# Mutations in a minibinder against a Pedobacter CHRD domain-containing protein

The target is a CHRD domain-containing protein from Pedobacter.

Target sequence: MKRTIYILLIIVTAFSACKKEDKIQPIDITGVTYSANATYRGLPVILQLKFYSNGDATIQAFPDSKTVTLRYLIEDPNSENTTLMIGGTLDKTLSVDGFISGEYIAWKAAISRLKYNTNIAGFTADGYHFISKQ

Starting minibinder: SEERREIREKAEEVEETYDFLEELLSKIVKKYLKGEDSEEVRKSAEFLSDQIKNHVEEIKELIEMIKEAQ

Co-folded model of the target and the binder:
């Protein structure tokens, strides 16, 4: 009698745990700073991206304090594999080689994650390898 | 000439932007017709609207480059 009850409880517990693990959580890259190595006149700089819940993204070439505001979109936030799109006009000159004020950028980056993990560890956009700083 | 090369390169950028926006619009319409989350559809449409404005400026720049090359 007690053995049968224990076996049944183990089975029910295992099924319950499996069902909970199948739910996909939407991707959320807000509140995380993504950093990539870049150059300015041959010297190293850090290119930083930040993402906000209103759809804004900011890009900065640390240690220069200037920032440019861009827009972003995650194509399918409930997917394990999807595309991060970043677009806008550079309204200021950033201290990064190849960044020219007035230029339009339209970046696409493949992003991936485990289905129950909301965060993205990193991505490559326009050849820059962005990595999250946790 | 360097001017002709720059115009060709800019024209290619304009074409790439157009293809990007056309694909995004198609995906937004499909999501809307399937009855997907209205917030996701709205966010996608706002992003598309912003990028269309930038695309218009990109086209204007190309037109000015051609005029100056005349």
């Amino acid at each position: 009698m007690k053995r049968t009850i224990y076996i049944l409880l183990i089975i029910v517990t295992a099924f319950s745990a499996c069902k909970k693990e199948d739910k996909i959580q939407p991707i959320d890259i807000t509140g995380v700073t993504y950093s990539a190595n870049a150059t300015y006149r041959g010297l190293p700089v850090i290119l930083q991206l930040k993402f906000y819940s209103n759809g804004d993204a900011t890009i900065q070439a640390f240690p220069d304090s200037k920032t440019v505001t861009l827009r972003y979109l995650i194509e399918d936030p409930n997917s394990e594999n999807t595309t991060l799109m970043i677009g806008g006009t550079l309204d200021k000159t950033l201290s990064v080689d190849g960044f020219i004020s007035g230029e339009y950028i339209a970046w696409k980056a493949a992003i991936s994650r485990l289905k129950y993990n909301t965060n993205i560890a990193g991505f490559t956009a326009d050849g820059y390898h962005f990595i999250s700083k946790q | 000439s360097e001017e002709r090369r720059e115009i060709r390169e800019k024209a290619e950028e304009v074409e790439e932007t157009y293809d990007f926006l056309e694909e995004l619009l198609s995906k937004i319409v499909k999501k809307y017709l399937k009855g997907e989350d209205s917030e996701e559809v709205r966010k996608s449409a706002e992003f598309l609207s912003d990028q269309i404005k930038n695309h218009v400026e990109e086209i204007k720049e190309l037109i000015e480059m051609i005029k100056e090359a005349q």

All structures and effects on binding described here come from computation, not from experiment.

## E46R and Q51Y

Both mutations lie in the binder's helix 2, where Glu46 grazes target Arg71, and Gln51 rests against target Gly87 and Tyr104, hydrogen bonding to the tyrosine. The modelled interaction gets weaker, so the starting sequence remains the working design. No reliable pose emerges. Arg46 may repel target Arg71, or Tyr51 may be too bulky.

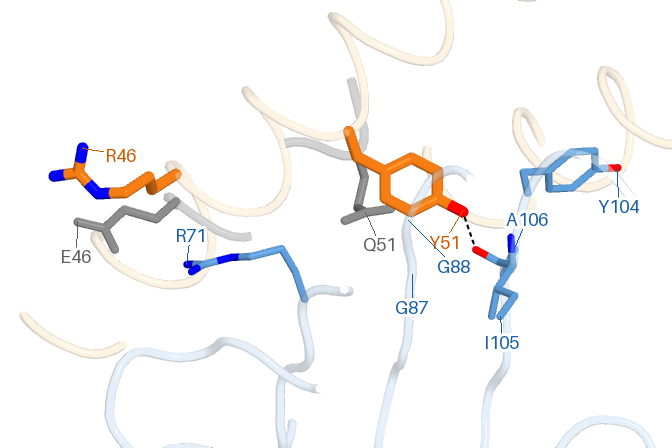
Q51Y and E46R, with old side chains in gray, new ones in orange, and target residues including Arg71, Gly87 and Tyr104 in blue. Throughout, dashed lines are the polar contacts of just the one model drawn; the text goes by what most predictions agree on, which may be fewer bonds.

## K27M and Q51D

Binder Lys27, in helix 1, forms a salt bridge with target Glu75, while Gln51 hydrogen bonds to target Tyr104. The pair is predicted to be tolerated, but is not adopted. The binder shifts, placing Met27 against target Leu73, Glu75, Thr83 and Met85 and leaving Asp51 with only faint contacts. New nonpolar packing may offset the lost polar bonds.

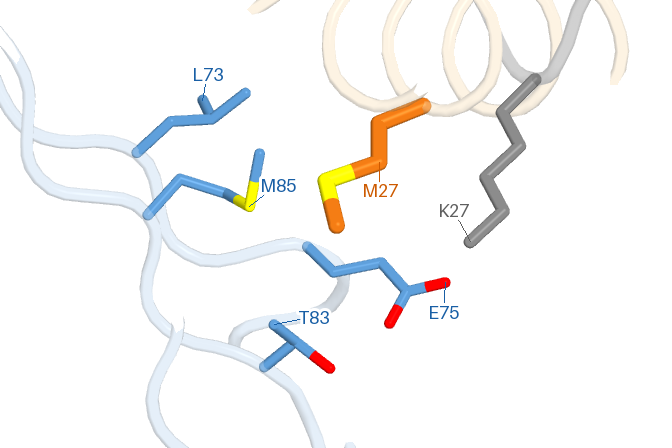
K27M beside target Leu73, Glu75, Thr83 and Met85.

## F47W and E61Y

In helix 2, binder Phe47 nestles among target Arg71, Tyr72, Leu73 and Met85, and Glu61 just reaches target Gly102. This variant is expected to be a weaker binder and is dropped. Its placement is uncertain, though tryptophan may be too large for the phenylalanine's site.

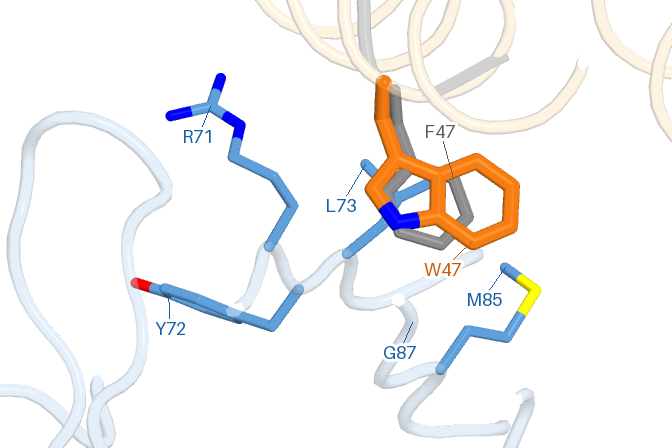
F47W laid onto the working design's pose, with target Arg71, Tyr72, Leu73 and Met85.

## Q51K and N54R

Binder Gln51 and Asn54 both contact target Tyr104 from helix 2, and Asn54 hydrogen bonds to target Thr89. The mutations are predicted to destabilize the complex and are discarded. There is no dependable pose, but two long, positive side chains a turn apart may crowd this patch.

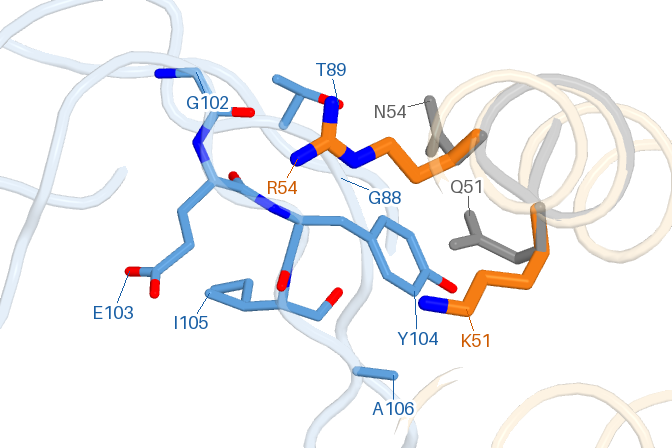
Q51K and N54R overlaid on the earlier pose, near target Gly88, Thr89 and Tyr104.

## L24Y and E46L

Binder Leu24, in helix 1, leans on target Met85, and Glu46 sits at the fringe of target Arg71. The pair is predicted to be damaging, and the working design stands. The new contacts cannot be assigned; possibly tyrosine does not fit beside the target's methionine.

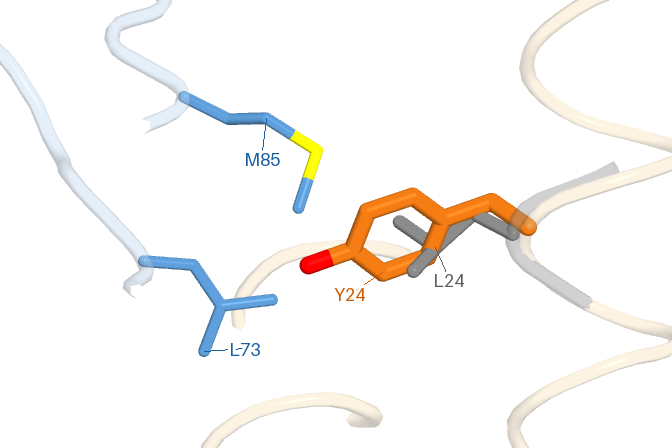
L24Y superimposed on the earlier pose, with target Leu73 and Met85.

## T17S and E40Q

Binder Thr17, in helix 1, touches target Tyr104, and Glu40, in helix 2, touches target Pro77. The modelled interaction gets stronger, and both mutations enter the working design. Gln40 keeps the proline contact and hydrogen bonds to the backbone of target Ile74 and Glu75, while Ser17 only brushes Tyr104. An amide can donate hydrogen bonds and removes a negative charge near an acidic target loop. That is a plausible reason, although neither mutation is tested alone.

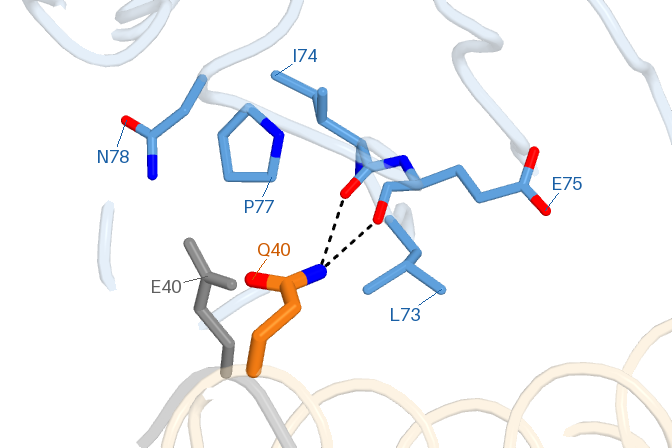
E40Q with target Ile74, Glu75 and Pro77.

## K31E and F47M

Binder Lys31, in helix 1, hydrogen bonds to the backbone of target Glu75, and Phe47 covers the patch around target Leu73. This variant is expected to be a much weaker binder and is set aside. No trustworthy pose is found. Glu31 would bring negative charge toward target Glu75 and Asp76, and Met47 lacks a flat ring, so either could be responsible.

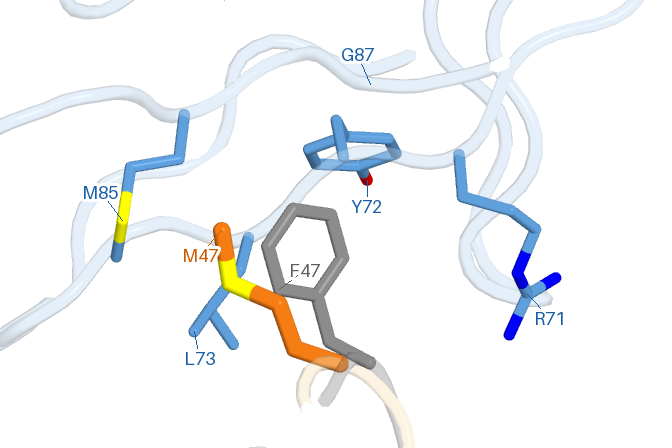
F47M laid onto the earlier pose, among target Arg71, Tyr72, Leu73 and Met85.

## E23G and Q40M

Binder Glu23, in helix 1, pairs with the charge of target Lys108, and Gln40 bonds to the backbone of target Ile74 and Glu75. The modelled interaction weakens, so neither mutation stays. The pose is unresolved, but methionine cannot reproduce the amide's hydrogen bonds, and glycine removes the charge and may loosen the helix.

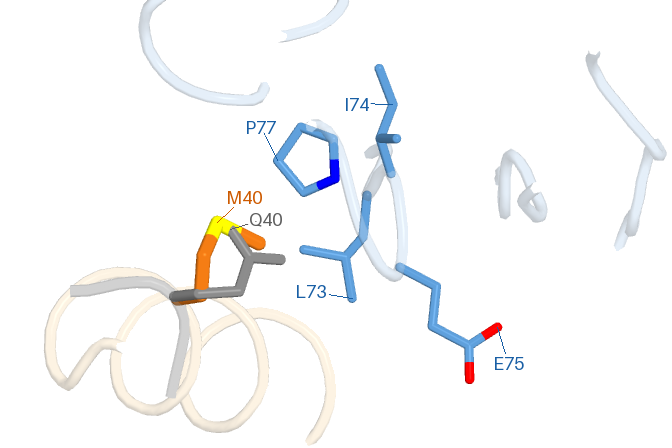
Q40M near target Ile74, Glu75 and Pro77.

## N54V and K67E

Binder Asn54 hydrogen bonds to target Thr89 and touches Tyr104, whereas Lys67, late in helix 2, has no lasting target contact. The mutations are predicted to stabilize the complex and are carried forward. Val54 lies against target Gly88 and Tyr104, Glu67 stays out of the interface, and binder Lys31 gains packing against target Glu75. A compact nonpolar group may suit the tyrosine's surroundings, though the charge reversal could also contribute.

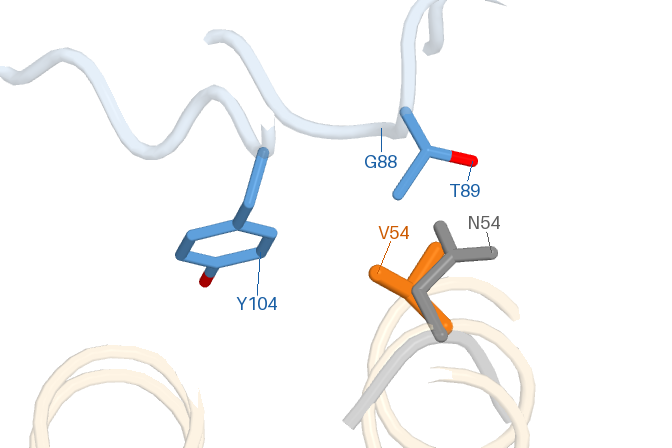
N54V beside target Gly88, Thr89 and Tyr104.

## F47Y and Q51Y

Binder Phe47 sits against target Leu73 and its neighbours, and Gln51 now hydrogen bonds to the backbone of target Gly87. The two tyrosines are predicted to be severely damaging and are not kept. The binder cannot be placed with confidence. Tyr47 may bury a hydroxyl without a partner, and Tyr51 probably cannot preserve the backbone bond.

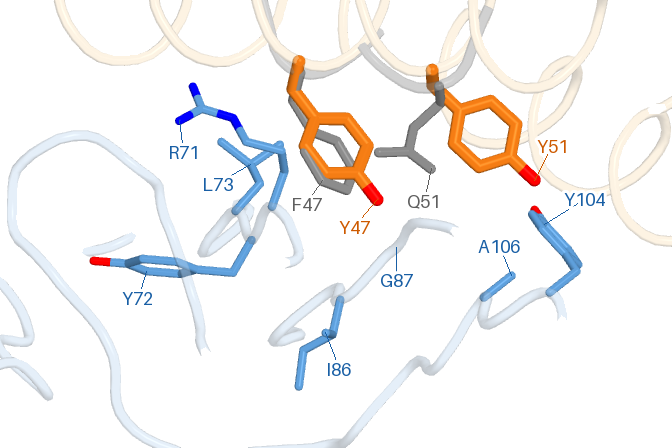
F47Y and Q51Y overlaid on the earlier pose, with target Arg71, Leu73, Gly87 and Tyr104.

## S17E and S44A

Binder Ser17 now rests on target Tyr104, and Ser44, in helix 2, skims target Leu73. The modelled interaction gets much weaker, and both serines stay. Glu17 still meets the tyrosine and Ala44 fits against the leucine, while binder Phe20 loses contact with target Ala106. These modest changes do not explain so large a loss.

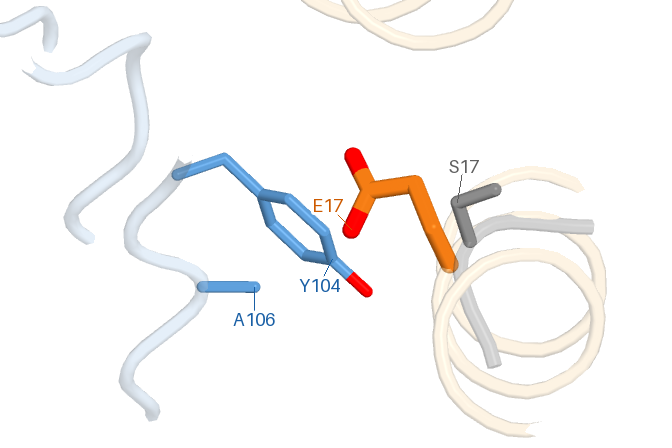
S17E with target Tyr104 and Ala106, the old binder laid onto the new pose.

## K27N and F47Y

Binder Lys27 forms its salt bridge with target Glu75 and also touches target Met85, a partner it shares with Phe47. The pair is predicted to destabilize the complex greatly and is rejected. No clear pose results. Asparagine gives up the charge pairing, and a second large loss involving Tyr47 casts suspicion on its hydroxyl without isolating it.

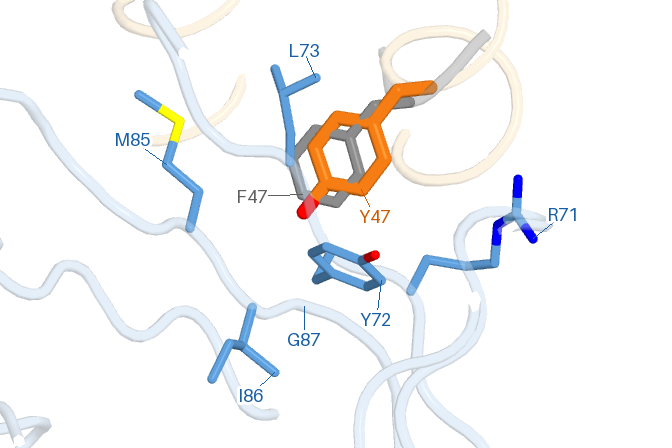
F47Y superimposed on the earlier pose, with target Arg71, Tyr72, Leu73 and Met85.

## L24I and E58M

Binder Leu24 contacts target Met85, while Glu58, in helix 2, hardly reaches target Thr89 and Tyr104. This variant is expected to be a much stronger binder and becomes the working design. Met58 settles against Tyr104, and Ile24 eases away from Met85. Binder Glu13 and Glu23 also gain packing against target Tyr104 and Lys108, respectively. Fuller enclosure of the tyrosine ring is a likely reason, but the gain belongs to the pair.

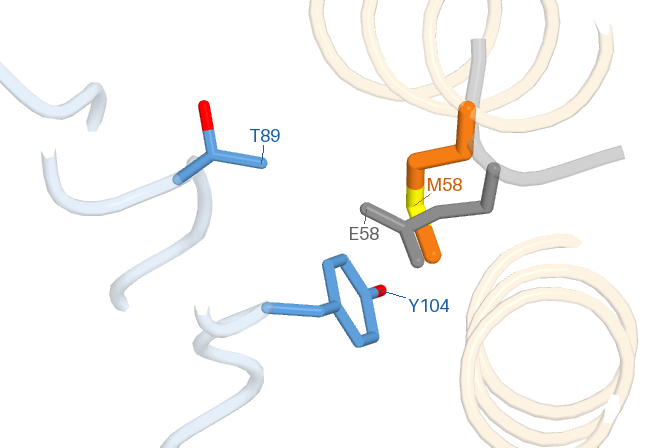
E58M next to target Thr89 and Tyr104.

## F20M and I63V

Binder Phe20, in helix 1, spans target Met85, Ala106 and Lys108; Ile63, in helix 2, makes no consistent target contact. The mutations are predicted to be damaging and are left behind. The pose moves, Met20 misses Ala106, and binder Glu16 and Ser17 lose their packing against target Tyr104. New hydrogen bonds to that tyrosine from binder Lys10 and Glu13 apparently do not compensate.

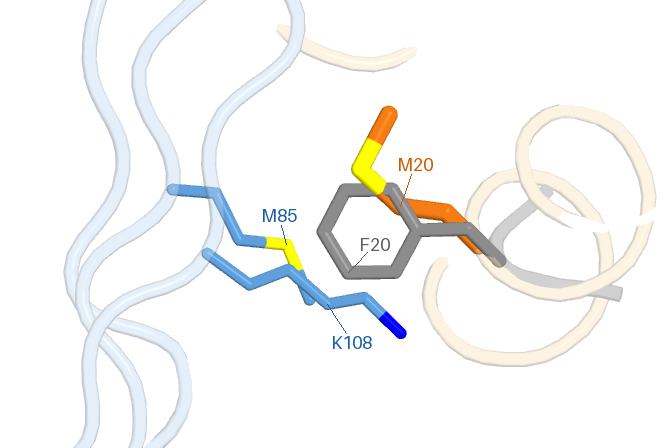
F20M with target Met85 and Lys108, the old binder overlaid on the new pose.

## I24L and E57Q

Binder Ile24, lightly touching target Met85, returns to leucine, and Glu57, which has no regular target partner in helix 2, becomes glutamine. The modelled interaction gets weaker, leaving the working design unchanged. Gln57 reaches target Tyr104 and Leu24 grazes target Leu73. Binder Glu16, Glu23 and Lys31 lose packing against target Tyr104, Lys108 and Glu75, respectively, which may outweigh the added contact.

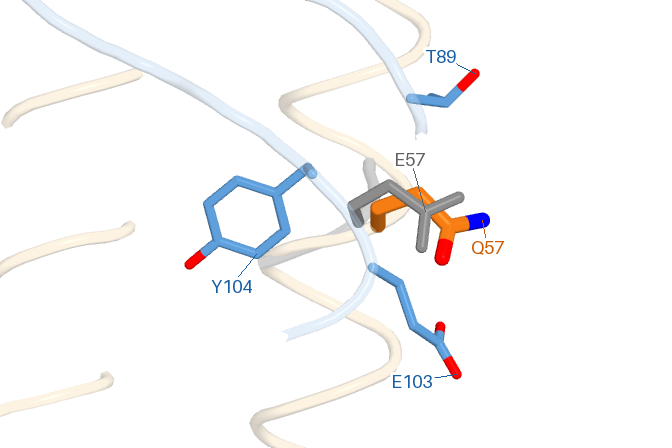
E57Q near target Thr89, Glu103 and Tyr104, the old binder laid onto the new pose.

## I24L and S38P

The same reversion beside target Met85 now accompanies a mutation of binder Ser38, in helix 2 and outside the interface. The modelled interaction is essentially unchanged, and the variant is not adopted. Leu24 regains its packing against Met85, and Pro38 has no persistent target contact. Leucine thus seems acceptable, pointing tentatively to Met58 for the earlier gain and Gln57 for the preceding loss.

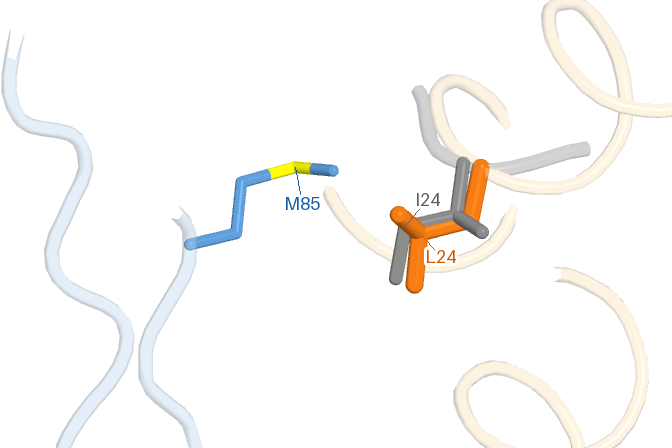
I24L beside target Met85.

## K10L and F20M

In helix 1, binder Lys10 just brushes target Gly102, and Phe20 lies across target Met85, Ala106 and Lys108. The pair is predicted to be tolerated, without displacing the working design. Met20 keeps those partners and adds target Trp107. Leu10 meets target Tyr104 as binder Glu13, Glu16 and Ser17 lose it, so gains and losses may cancel. Methionine at position 20 appears workable in some settings.

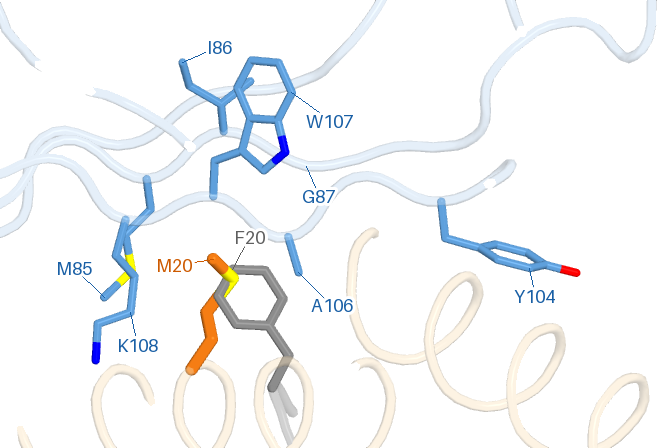
F20M with target Met85, Ala106, Trp107 and Lys108.

## S44I and F47V

Binder Ser44 lies at the edge of target Leu73, which Phe47 contacts along with target Arg71, Tyr72 and Met85. A far weaker binder is expected, and the variant is dropped. No convincing pose is available. Valine is probably too short to replace the ring, and two β-branched residues may also strain the helix.

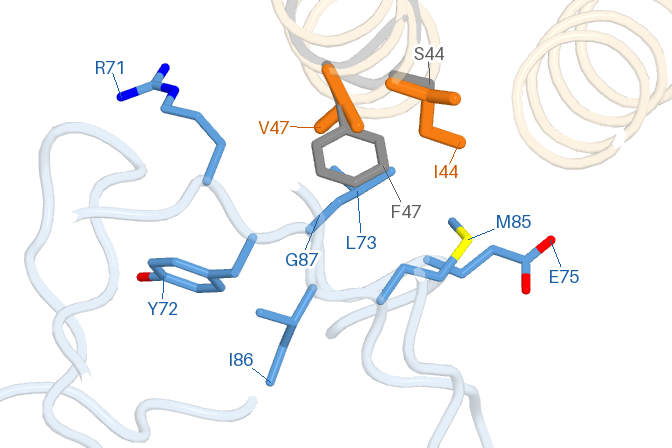
F47V and S44I laid onto the earlier pose, with target Arg71, Tyr72, Leu73 and Met85.

## The design with T17S, L24I, E40Q, N54V, E58M and K67E

The best design carries these six mutations. It is expected to be a much stronger binder than the starting design, and its interface is predicted with confidence.

Final sequence: SEERREIREKAEEVEESYDFLEEILSKIVKKYLKGEDSEQVRKSAEFLSDQIKVHVEMIKELIEMIEEAQ

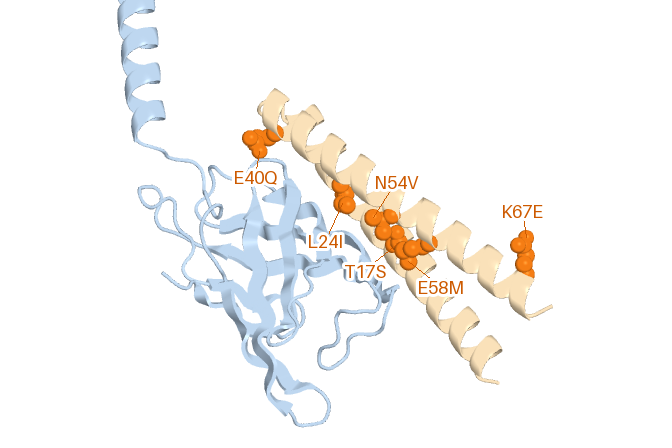
The whole final complex, with the target in pale blue, the binder in pale orange and the mutated side chains as orange spheres.

The predictions favor a binder that covers the target's strands with nonpolar side chains. Binder Phe47 lies against target Arg71, Tyr72, Leu73 and Met85, and every variant replacing it, whether with tryptophan, methionine, tyrosine or valine, fares worse, though each has a second mutation. Binder position 20 suits a large nonpolar residue over target Met85, Ala106 and Lys108, with phenylalanine more dependable than methionine. Position 24 appears to accept isoleucine or leucine.

Around target Tyr104, the favored binder combination is a small Ser17 with nonpolar Val54 and Met58, supported by Glu13 and Glu16. Binder Gln51 supplies a hydrogen bond to the backbone of target Gly87.

At the edges, the predictions favor complementary charges: binder Glu23 with target Lys108, binder Lys27 with target Glu75, and binder Asp50 with target Arg71. The Lys27 pairing may be exchangeable for nonpolar packing. Binder Lys31 and a neutral Gln40 suit the target's acidic loop, although the final model retains only Gln40's contact with target Pro77.

The binder changes to avoid, all inferred from paired mutations, are replacing Phe47, placing tyrosine at 24 or 51, putting long positive side chains at 51 and 54, and introducing glutamate at 17 or 31.